The target was a DUF2795 domain-containing protein from Intrasporangiaceae.

Target sequence: MTAPTTSPAHHDGQSPPAWADDLATYLGPTAFPAAHDHLAATLIQRHAPSHLLWLLATAPRHREFQSLDELVAQIGRSTTVPPGALEPS

Starting minibinder sequence: SILYDYDTIWINIRIDPKTGKKTAGIPWMANTKKNRSIRPLIVFPDEDLNSLDPNTPKGKEITVNLDGKDVTYVLDDADQWSKDILFFRFTKKN

This is the structural model for those sequences.
Amino acid sequence: MTAPTTSPAHHDGQSPPAWADDLATYLGPTAFPAAHDHLAATLIQRHAPSHLLWLLATAPRHREFQSLDELVAQIGRSTTVPPGALEPS
Amino acid sequence: SILYDYDTIWINIRIDPKTGKKTAGIPWMANTKKNRSIRPLIVFPDEDLNSLDPNTPKGKEITVNLDGKDVTYVLDDADQWSKDILFFRFTKKN
Repeated sequence: MTAPTTSPAHHDGQSPPAWADDLATYLGPTAFPAAHDHLAATLIQRHAPSHLLWLLATAPRHREFQSLDELVAQIGRSTTVPPGALEPS
Repeated sequence: SILYDYDTIWINIRIDPKTGKKTAGIPWMANTKKNRSIRPLIVFPDEDLNSLDPNTPKGKEITVNLDGKDVTYVLDDADQWSKDILFFRFTKKN
């Protein structure tokens, strides 16, 4: 099984973070609405790059997310530090 | 215990850059048939953590004590985010 090959946009404008594009690849629009534990199970089942599960852990765990955009926004609010410094909860 | 229904374990391991000590965060366990996950408070023996690195071959087994019963899981994926952060996925052995 191989993850789809995706590249960020190569323009110098305001492009989405690479992890947001990766989340879109593995979760897709049909994953939502979903509770946090369902999103984690989906990433695990689909063999998503493991740092995506680590990023998901920074989002509120007792919440149902209505869309990918909502999830991305919540993760973005939580990731004010480099990914290597994040503590999984 | 419902933990026996969970077929997959995902573990993150941090390597202390000063001492080299490996520690696991709280794992994810998934029931992939029901699309559910949980973050249980389970303990991994230090020997098992120390034996895991990015070159560990698929098929390596670990034994996890779930509510007093030993259950065997098998490594089926490994990933390295940085020199100090490793991720491992295991599937329950049948």

All structures and all statements about binding below came from computational prediction, not from measurement.

The first variant carried Asn35→Thr in strand 4 of the binder, where the asparagine formed hydrogen bonds with target His38 and Thr42. Predicted binding was essentially unchanged, and the starting design remained the parent sequence, the one on which further replacements were made. Threonine lay against target His38, Ala41 and Thr42 without those hydrogen bonds, suggesting that simple packing could stand in for them.

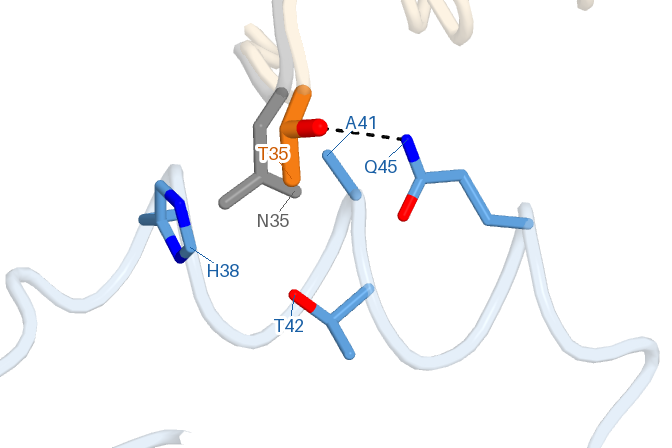
Binder Asn35→Thr beside target His38, Ala41, Thr42 and Gln45, with the old side chain in gray, the new one in orange and target residues in blue. In every panel, a dashed line is a polar contact in that particular model; the text goes by what most predictions agree on, which may be fewer bonds.

In strand 3, Ala30→Lys replaced a methyl group that rested on target Ala41 and Ile44. This was predicted to impair binding severely, and the variant was dropped. No reliable complex could be modelled, probably because a long, charged side chain was hard to accommodate against this nonpolar patch of helix.

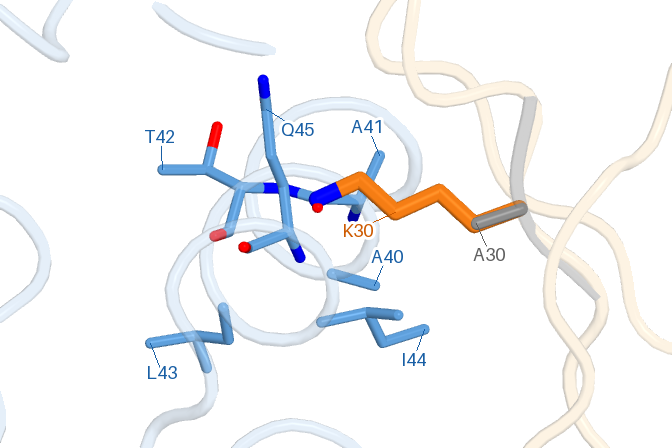
Ala30→Lys, superimposed on the parent pose, near target Ala41, Ile44 and Gln45.

Arg39→Thr altered a binder loop residue that hydrogen-bonded to the backbone of target Ser89 and lay near the like charge of target Arg61. The prediction for binding hardly moved, so arginine stayed. Threonine touched Arg61 and formed a hydrogen bond with it; any relief of charge repulsion may have been offset by the loss of the Ser89 contact.

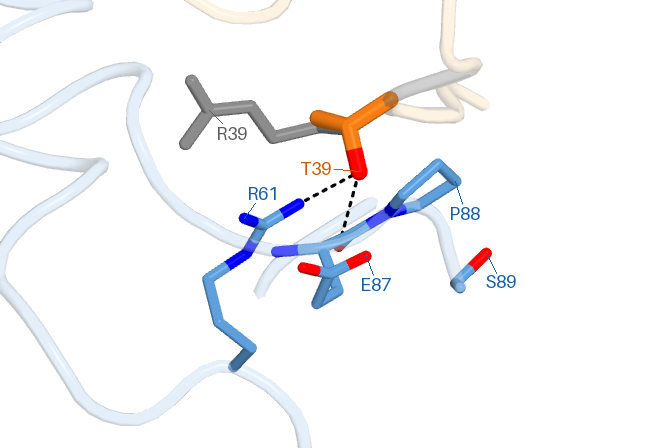
Arg39→Thr, with the parent overlaid on the variant pose, near target Arg61 and Ser89.

The next variant combined Asn12→Lys in strand 1 with Ala30→Val. Asn12 had no consistent partner on the target, whereas Ala30 sat on target Ala41 and Ile44. Together the replacements were predicted to improve binding, and both entered the parent sequence. Lys12 reached target Trp54 and Glu87, while Val30 kept the partners of alanine. Elsewhere, binder Asn35 and Asp77 gained hydrogen bonds to target Gln45 and His47, respectively, and several packing contacts shifted. Valine may have covered the nonpolar patch more fully, and lysine may have complemented Glu87, but this variant could not separate the two.

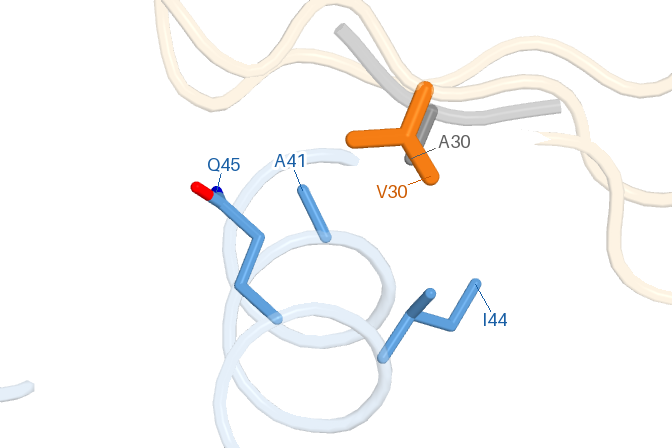
Ala30→Val with target Ala41, Ile44 and Gln45.

Two binder loop positions were then changed at once, Ile26→Leu and Lys34→Gln. The original residues only grazed target Ser89 and His38, respectively. The pair had no appreciable effect on predicted binding and was not kept. Leu26 made no consistent contact and Gln34 still only brushed His38, as might be expected at the margin of an interface.

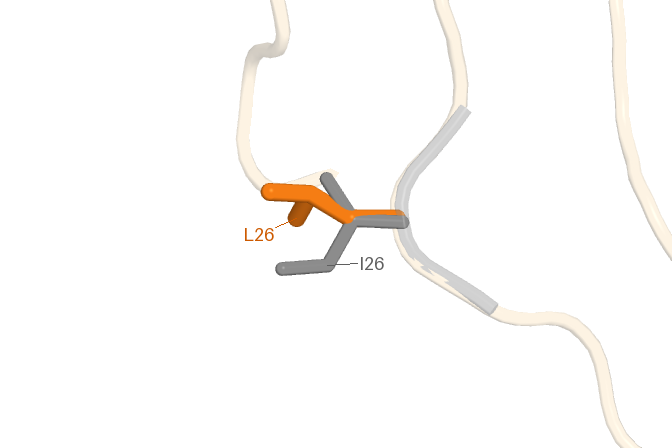
Ile26→Leu in a binder loop, with no target residue near enough to be drawn.

Ile9→Leu affected a strand 1 residue that had no persistent contact with the target. Binding was predicted to stay much the same, and the parent sequence was retained. Leucine did not engage the target either. Side chains alternate between the faces of a strand, so this one probably pointed away from the surface contacted by its neighbour, binder Trp10.

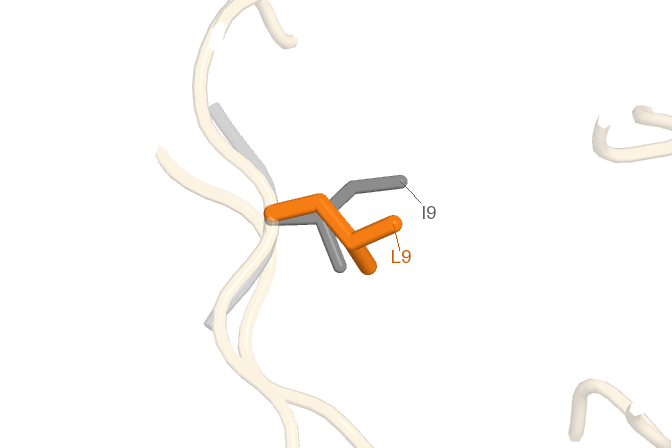
Ile9→Leu in strand 1 of the binder, with no target residue in drawing range.

The binder loop residue Thr32, which leaned on target Gln45, was the site of Thr32→Ile. The replacement was predicted to impair binding greatly and was discarded. The variant had no well-defined bound position, so contacts could not explain the size of the effect. Both residues are β-branched, which suggested that the hydroxyl group or smaller size of threonine mattered beside the polar glutamine.

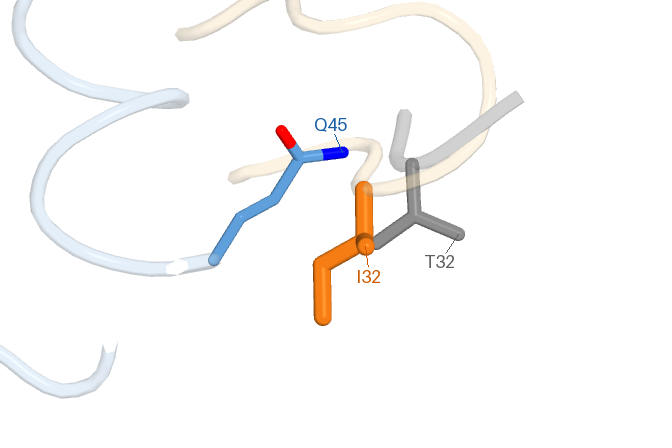
Thr32→Ile next to target Gln45.

Trp28→Leu changed a strand 3 residue whose ring spanned target His36, Ala40, Ile44 and Leu53. Predicted binding was strongly impaired, and tryptophan was retained. Modelling gave no dependable arrangement of the two chains. Although also hydrophobic, leucine was probably too small to cover the broad helical surface bridged by the indole.

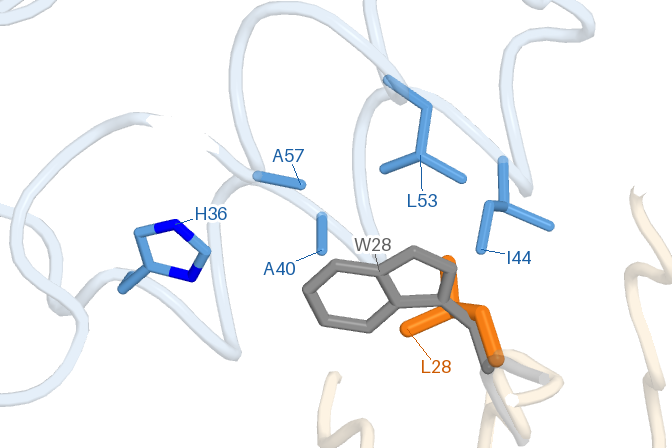
Trp28→Leu, placed on the parent pose, among target His36, Ala40, Ile44, Leu53 and Ala57.

In strand 4, Ser37→Lys replaced a residue that hydrogen-bonded to the backbone of target Asp37 and touched target Ala41. Lysine was predicted to impair binding sharply and was not carried forward. No credible complex emerged. The chains presumably approached too closely here for a long side chain, even one opposite in charge to the nearby aspartate.

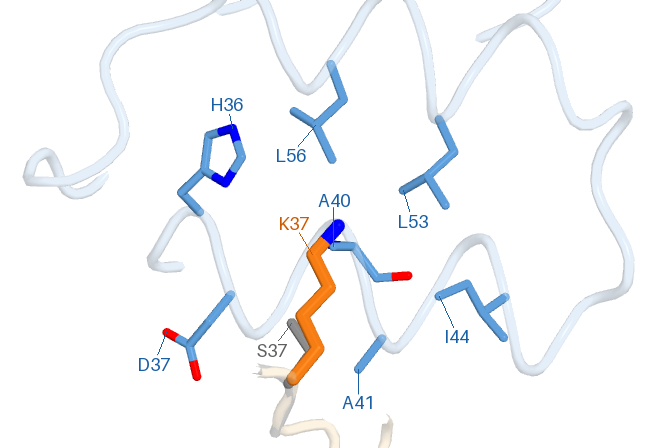
Ser37→Lys, placed on the parent pose, near target His36, Asp37, Ala40 and Ala41.

Lys12→Leu and Asn35→Asp were introduced together. In the parent sequence, Lys12 contacted target Trp54 and Glu87, and Asn35 formed hydrogen bonds with target His38, Thr42 and Gln45. A large impairment of binding was predicted, and neither replacement was kept. The bound structure was too uncertain to interpret. Aspartate would have placed a negative charge against the helix bearing target Asp37 and removed an amide donor, while leucine would have removed a positive charge near Glu87; either could have contributed.

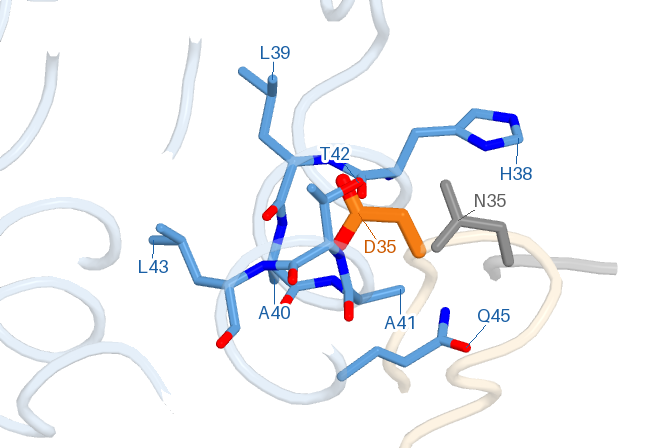
Asn35→Asp, superimposed on the parent pose, beside target His38, Ala41, Thr42 and Gln45.

Ser37→Trp put an aromatic ring in place of the serine that met target Asp37 and Ala41. It was predicted to impair binding severely, leaving the parent sequence as it was. The binder could not be placed on the target with confidence. Because an uncharged side chain fared as poorly as lysine, bulk or loss of the serine hydroxyl seemed a likelier cause than charge.

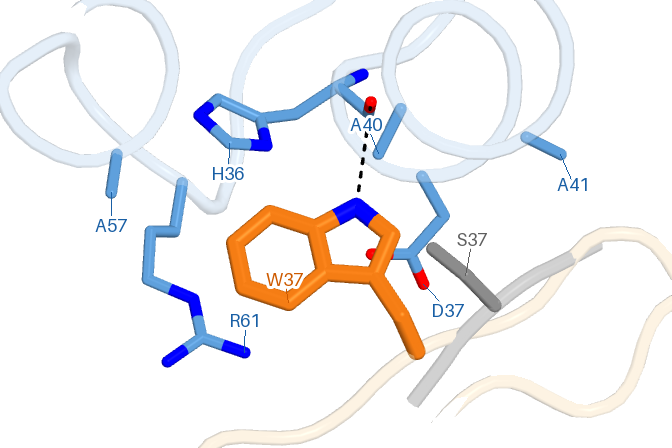
Ser37→Trp with target His36, Asp37, Ala40, Ala41, Ala57 and Arg61.

Lys12→Glu reversed the charge of the binder residue lying against target Trp54 and Glu87. Predicted binding remained about level, and lysine was kept. Glutamate lost the Glu87 contact and only skimmed Trp54, so a positive charge here appeared dispensable. This pointed indirectly to Val30 as the source of the earlier gain and to Asp35 as the source of the paired loss, although neither was tested alone.

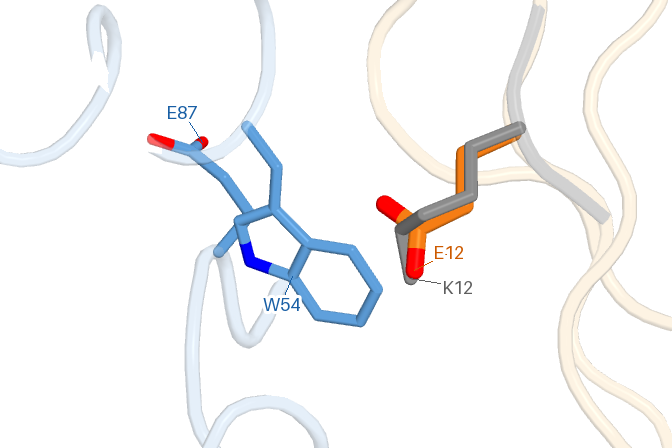
Lys12→Glu near target Trp54 and Glu87.

With Ser37→Arg, the serine bonded to the backbone of target Asp37 gave way to a long side chain ending in a guanidinium group. The variant was set aside, as arginine was predicted to impair binding greatly. It yielded no trustworthy complex. Lysine, tryptophan and arginine had thus behaved alike, consistent with a site that had room only for a small residue.

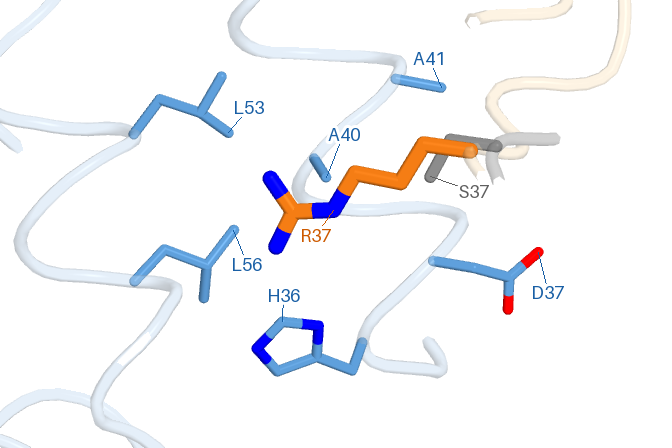
Ser37→Arg, overlaid on the parent pose, near target His36, Asp37, Ala40 and Ala41.

Another variant paired Thr32→Gln with Trp81→Ser in strand 6. Thr32 adjoined target Gln45, and Trp81 lay against target His51 and Trp54. The combination was predicted to impair binding heavily and was not adopted. Gln32 and Ser81 retained only glancing contact with Gln45 and His51, respectively, and the hydrogen bonds from binder Trp10 to target Ser50 and from binder Asn35 to target Gln45 disappeared. Loss of the aromatic surface was a plausible cause, but position 32 had already been sensitive to replacement, so the effect could not be assigned to either.

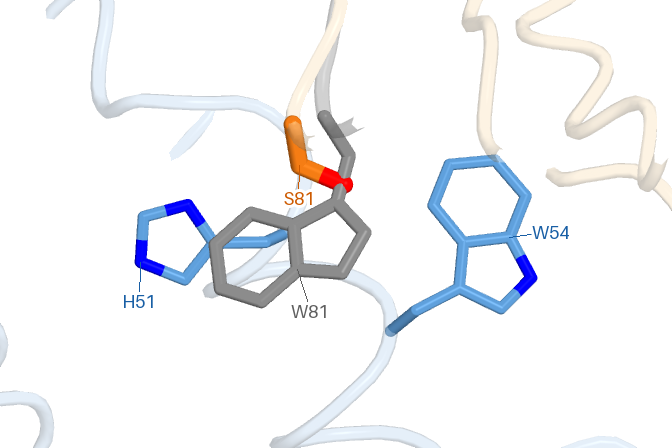
Trp81→Ser with target His51 and Trp54.

Asn35→Tyr exchanged the strand 4 residue that hydrogen-bonded to target His38, Thr42 and Gln45 for an aromatic one. This replacement was predicted to improve binding greatly, and the variant became the parent sequence. Tyrosine gave up those hydrogen bonds and settled against target His38 and Ala41. Other contacts shifted as well: binder Thr8 regained target Ile44 as binder Trp10 and Trp28 lost it, and Trp10 came against target Trp54. As with threonine, the hydrogen bonds at position 35 seemed expendable, and the ring probably offered a broader packing surface than either smaller residue.

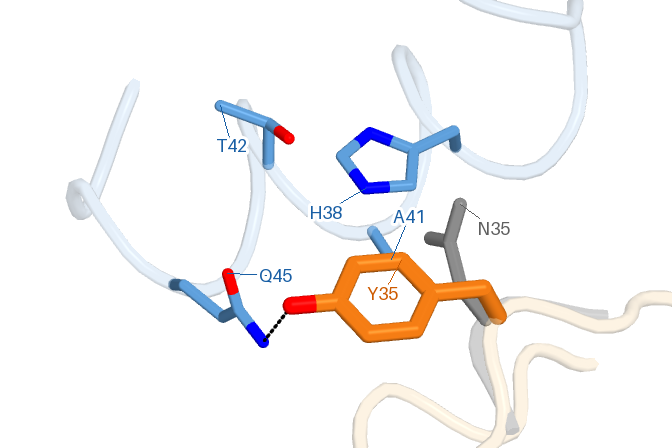
Asn35→Tyr, with the parent overlaid on the variant pose, beside target His38, Ala41, Thr42 and Gln45.

In strand 1, Trp10→Leu replaced a residue that hydrogen-bonded to the backbone of target Ser50 and contacted target Leu53 and Trp54. Leucine was predicted to improve binding and was taken into the parent sequence. It kept Leu53 and Trp54 as partners but no longer reached Ser50. Binder Trp28 and Arg39 gained contact with target Trp54, while binder Trp81 lost it. The smaller hydrophobic side chain may have let that target ring sit more favorably against the binder.

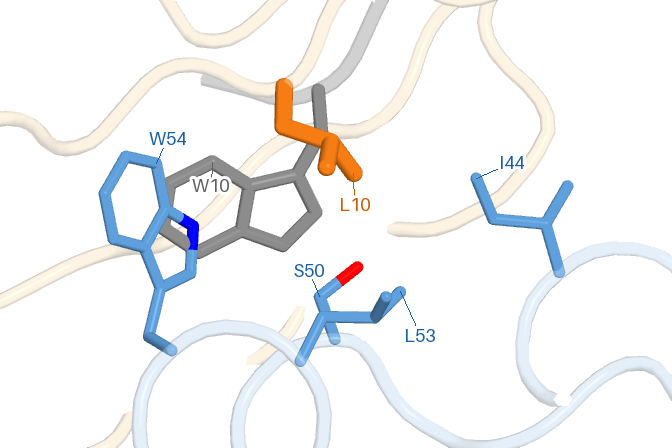
Trp10→Leu among target Ile44, Ser50, Leu53 and Trp54.

Trp81→Tyr was made where the binder tryptophan now touched target His51, Leu55 and Pro83. Little difference in binding was predicted, and tryptophan stayed. Tyrosine kept only the His51 contact, suggesting that an aromatic ring against that histidine supplied most of what this position contributed.

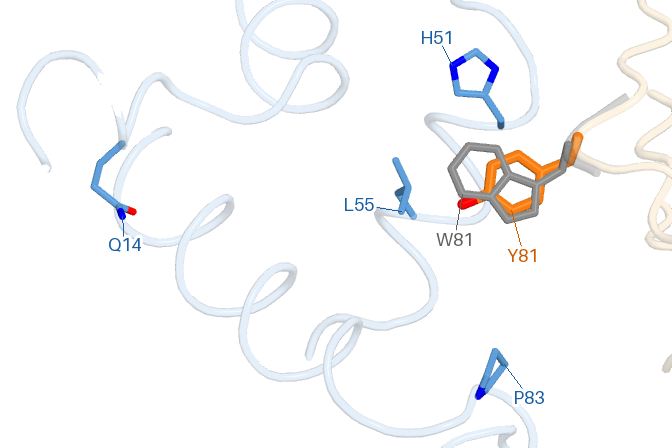
Trp81→Tyr with target Gln14, His51, Leu55 and Pro83.

Arg36→Lys changed a strand 4 residue that by then made only marginal contact with target Asp37. It was predicted neither to improve nor to impair binding noticeably and was not retained. Lysine had the same charge and the same faint contact, which probably explained the similarity.

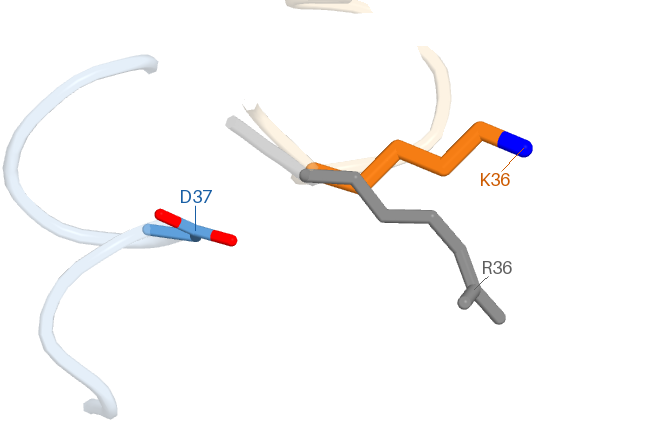
Arg36→Lys beside target Asp37.

The best design overall carried Trp10→Leu, Asn12→Lys, Ala30→Val and Asn35→Tyr. It was predicted to bind far better than the starting design, and its interface was modelled with confidence.

Final minibinder sequence: SILYDYDTILIKIRIDPKTGKKTAGIPWMVNTKKYRSIRPLIVFPDEDLNSLDPNTPKGKEITVNLDGKDVTYVLDDADQWSKDILFFRFTKKN

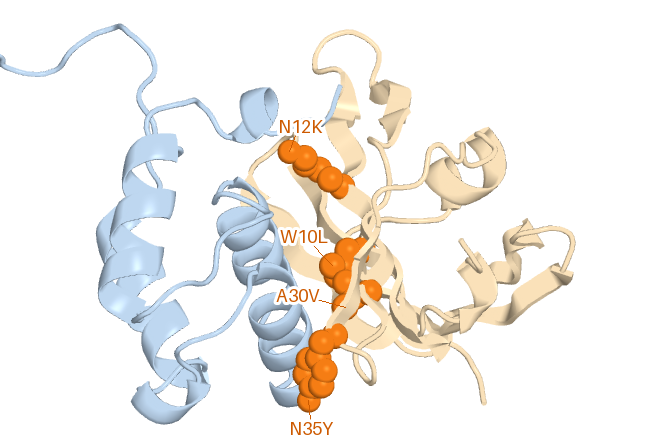
The final complex, with the target in pale blue, the binder in pale orange and side chains that differ from the starting design as orange spheres.

Taken together, the predictions favored a binder whose strands covered the target helices with nonpolar and aromatic side chains of well-matched size. These were tryptophan at binder position 28, across target His36, Ala40 and Leu53; leucine at 10, against target Leu53 and Trp54; and tyrosine at 35, on target His38 and Ala41. They also favored a compact nonpolar residue such as valine at 30, over target Ala41 and Ile44, and accepted either tryptophan or tyrosine at 81, beside target His51. Small hydroxyl-bearing residues were preferred at binder positions 37 and 32, with serine facing target Asp37 and threonine facing target Gln45.

Binder positions 9, 26, 34, 36 and 39 tolerated the replacements tried, as position 12 tolerated charge reversal. The predictions argued against large side chains at 37, lysine at 30, isoleucine at 32 and leucine at 28. Aspartate at 35 with leucine at 12, and glutamine at 32 with serine at 81, were also disfavored, although these were examined only as pairs.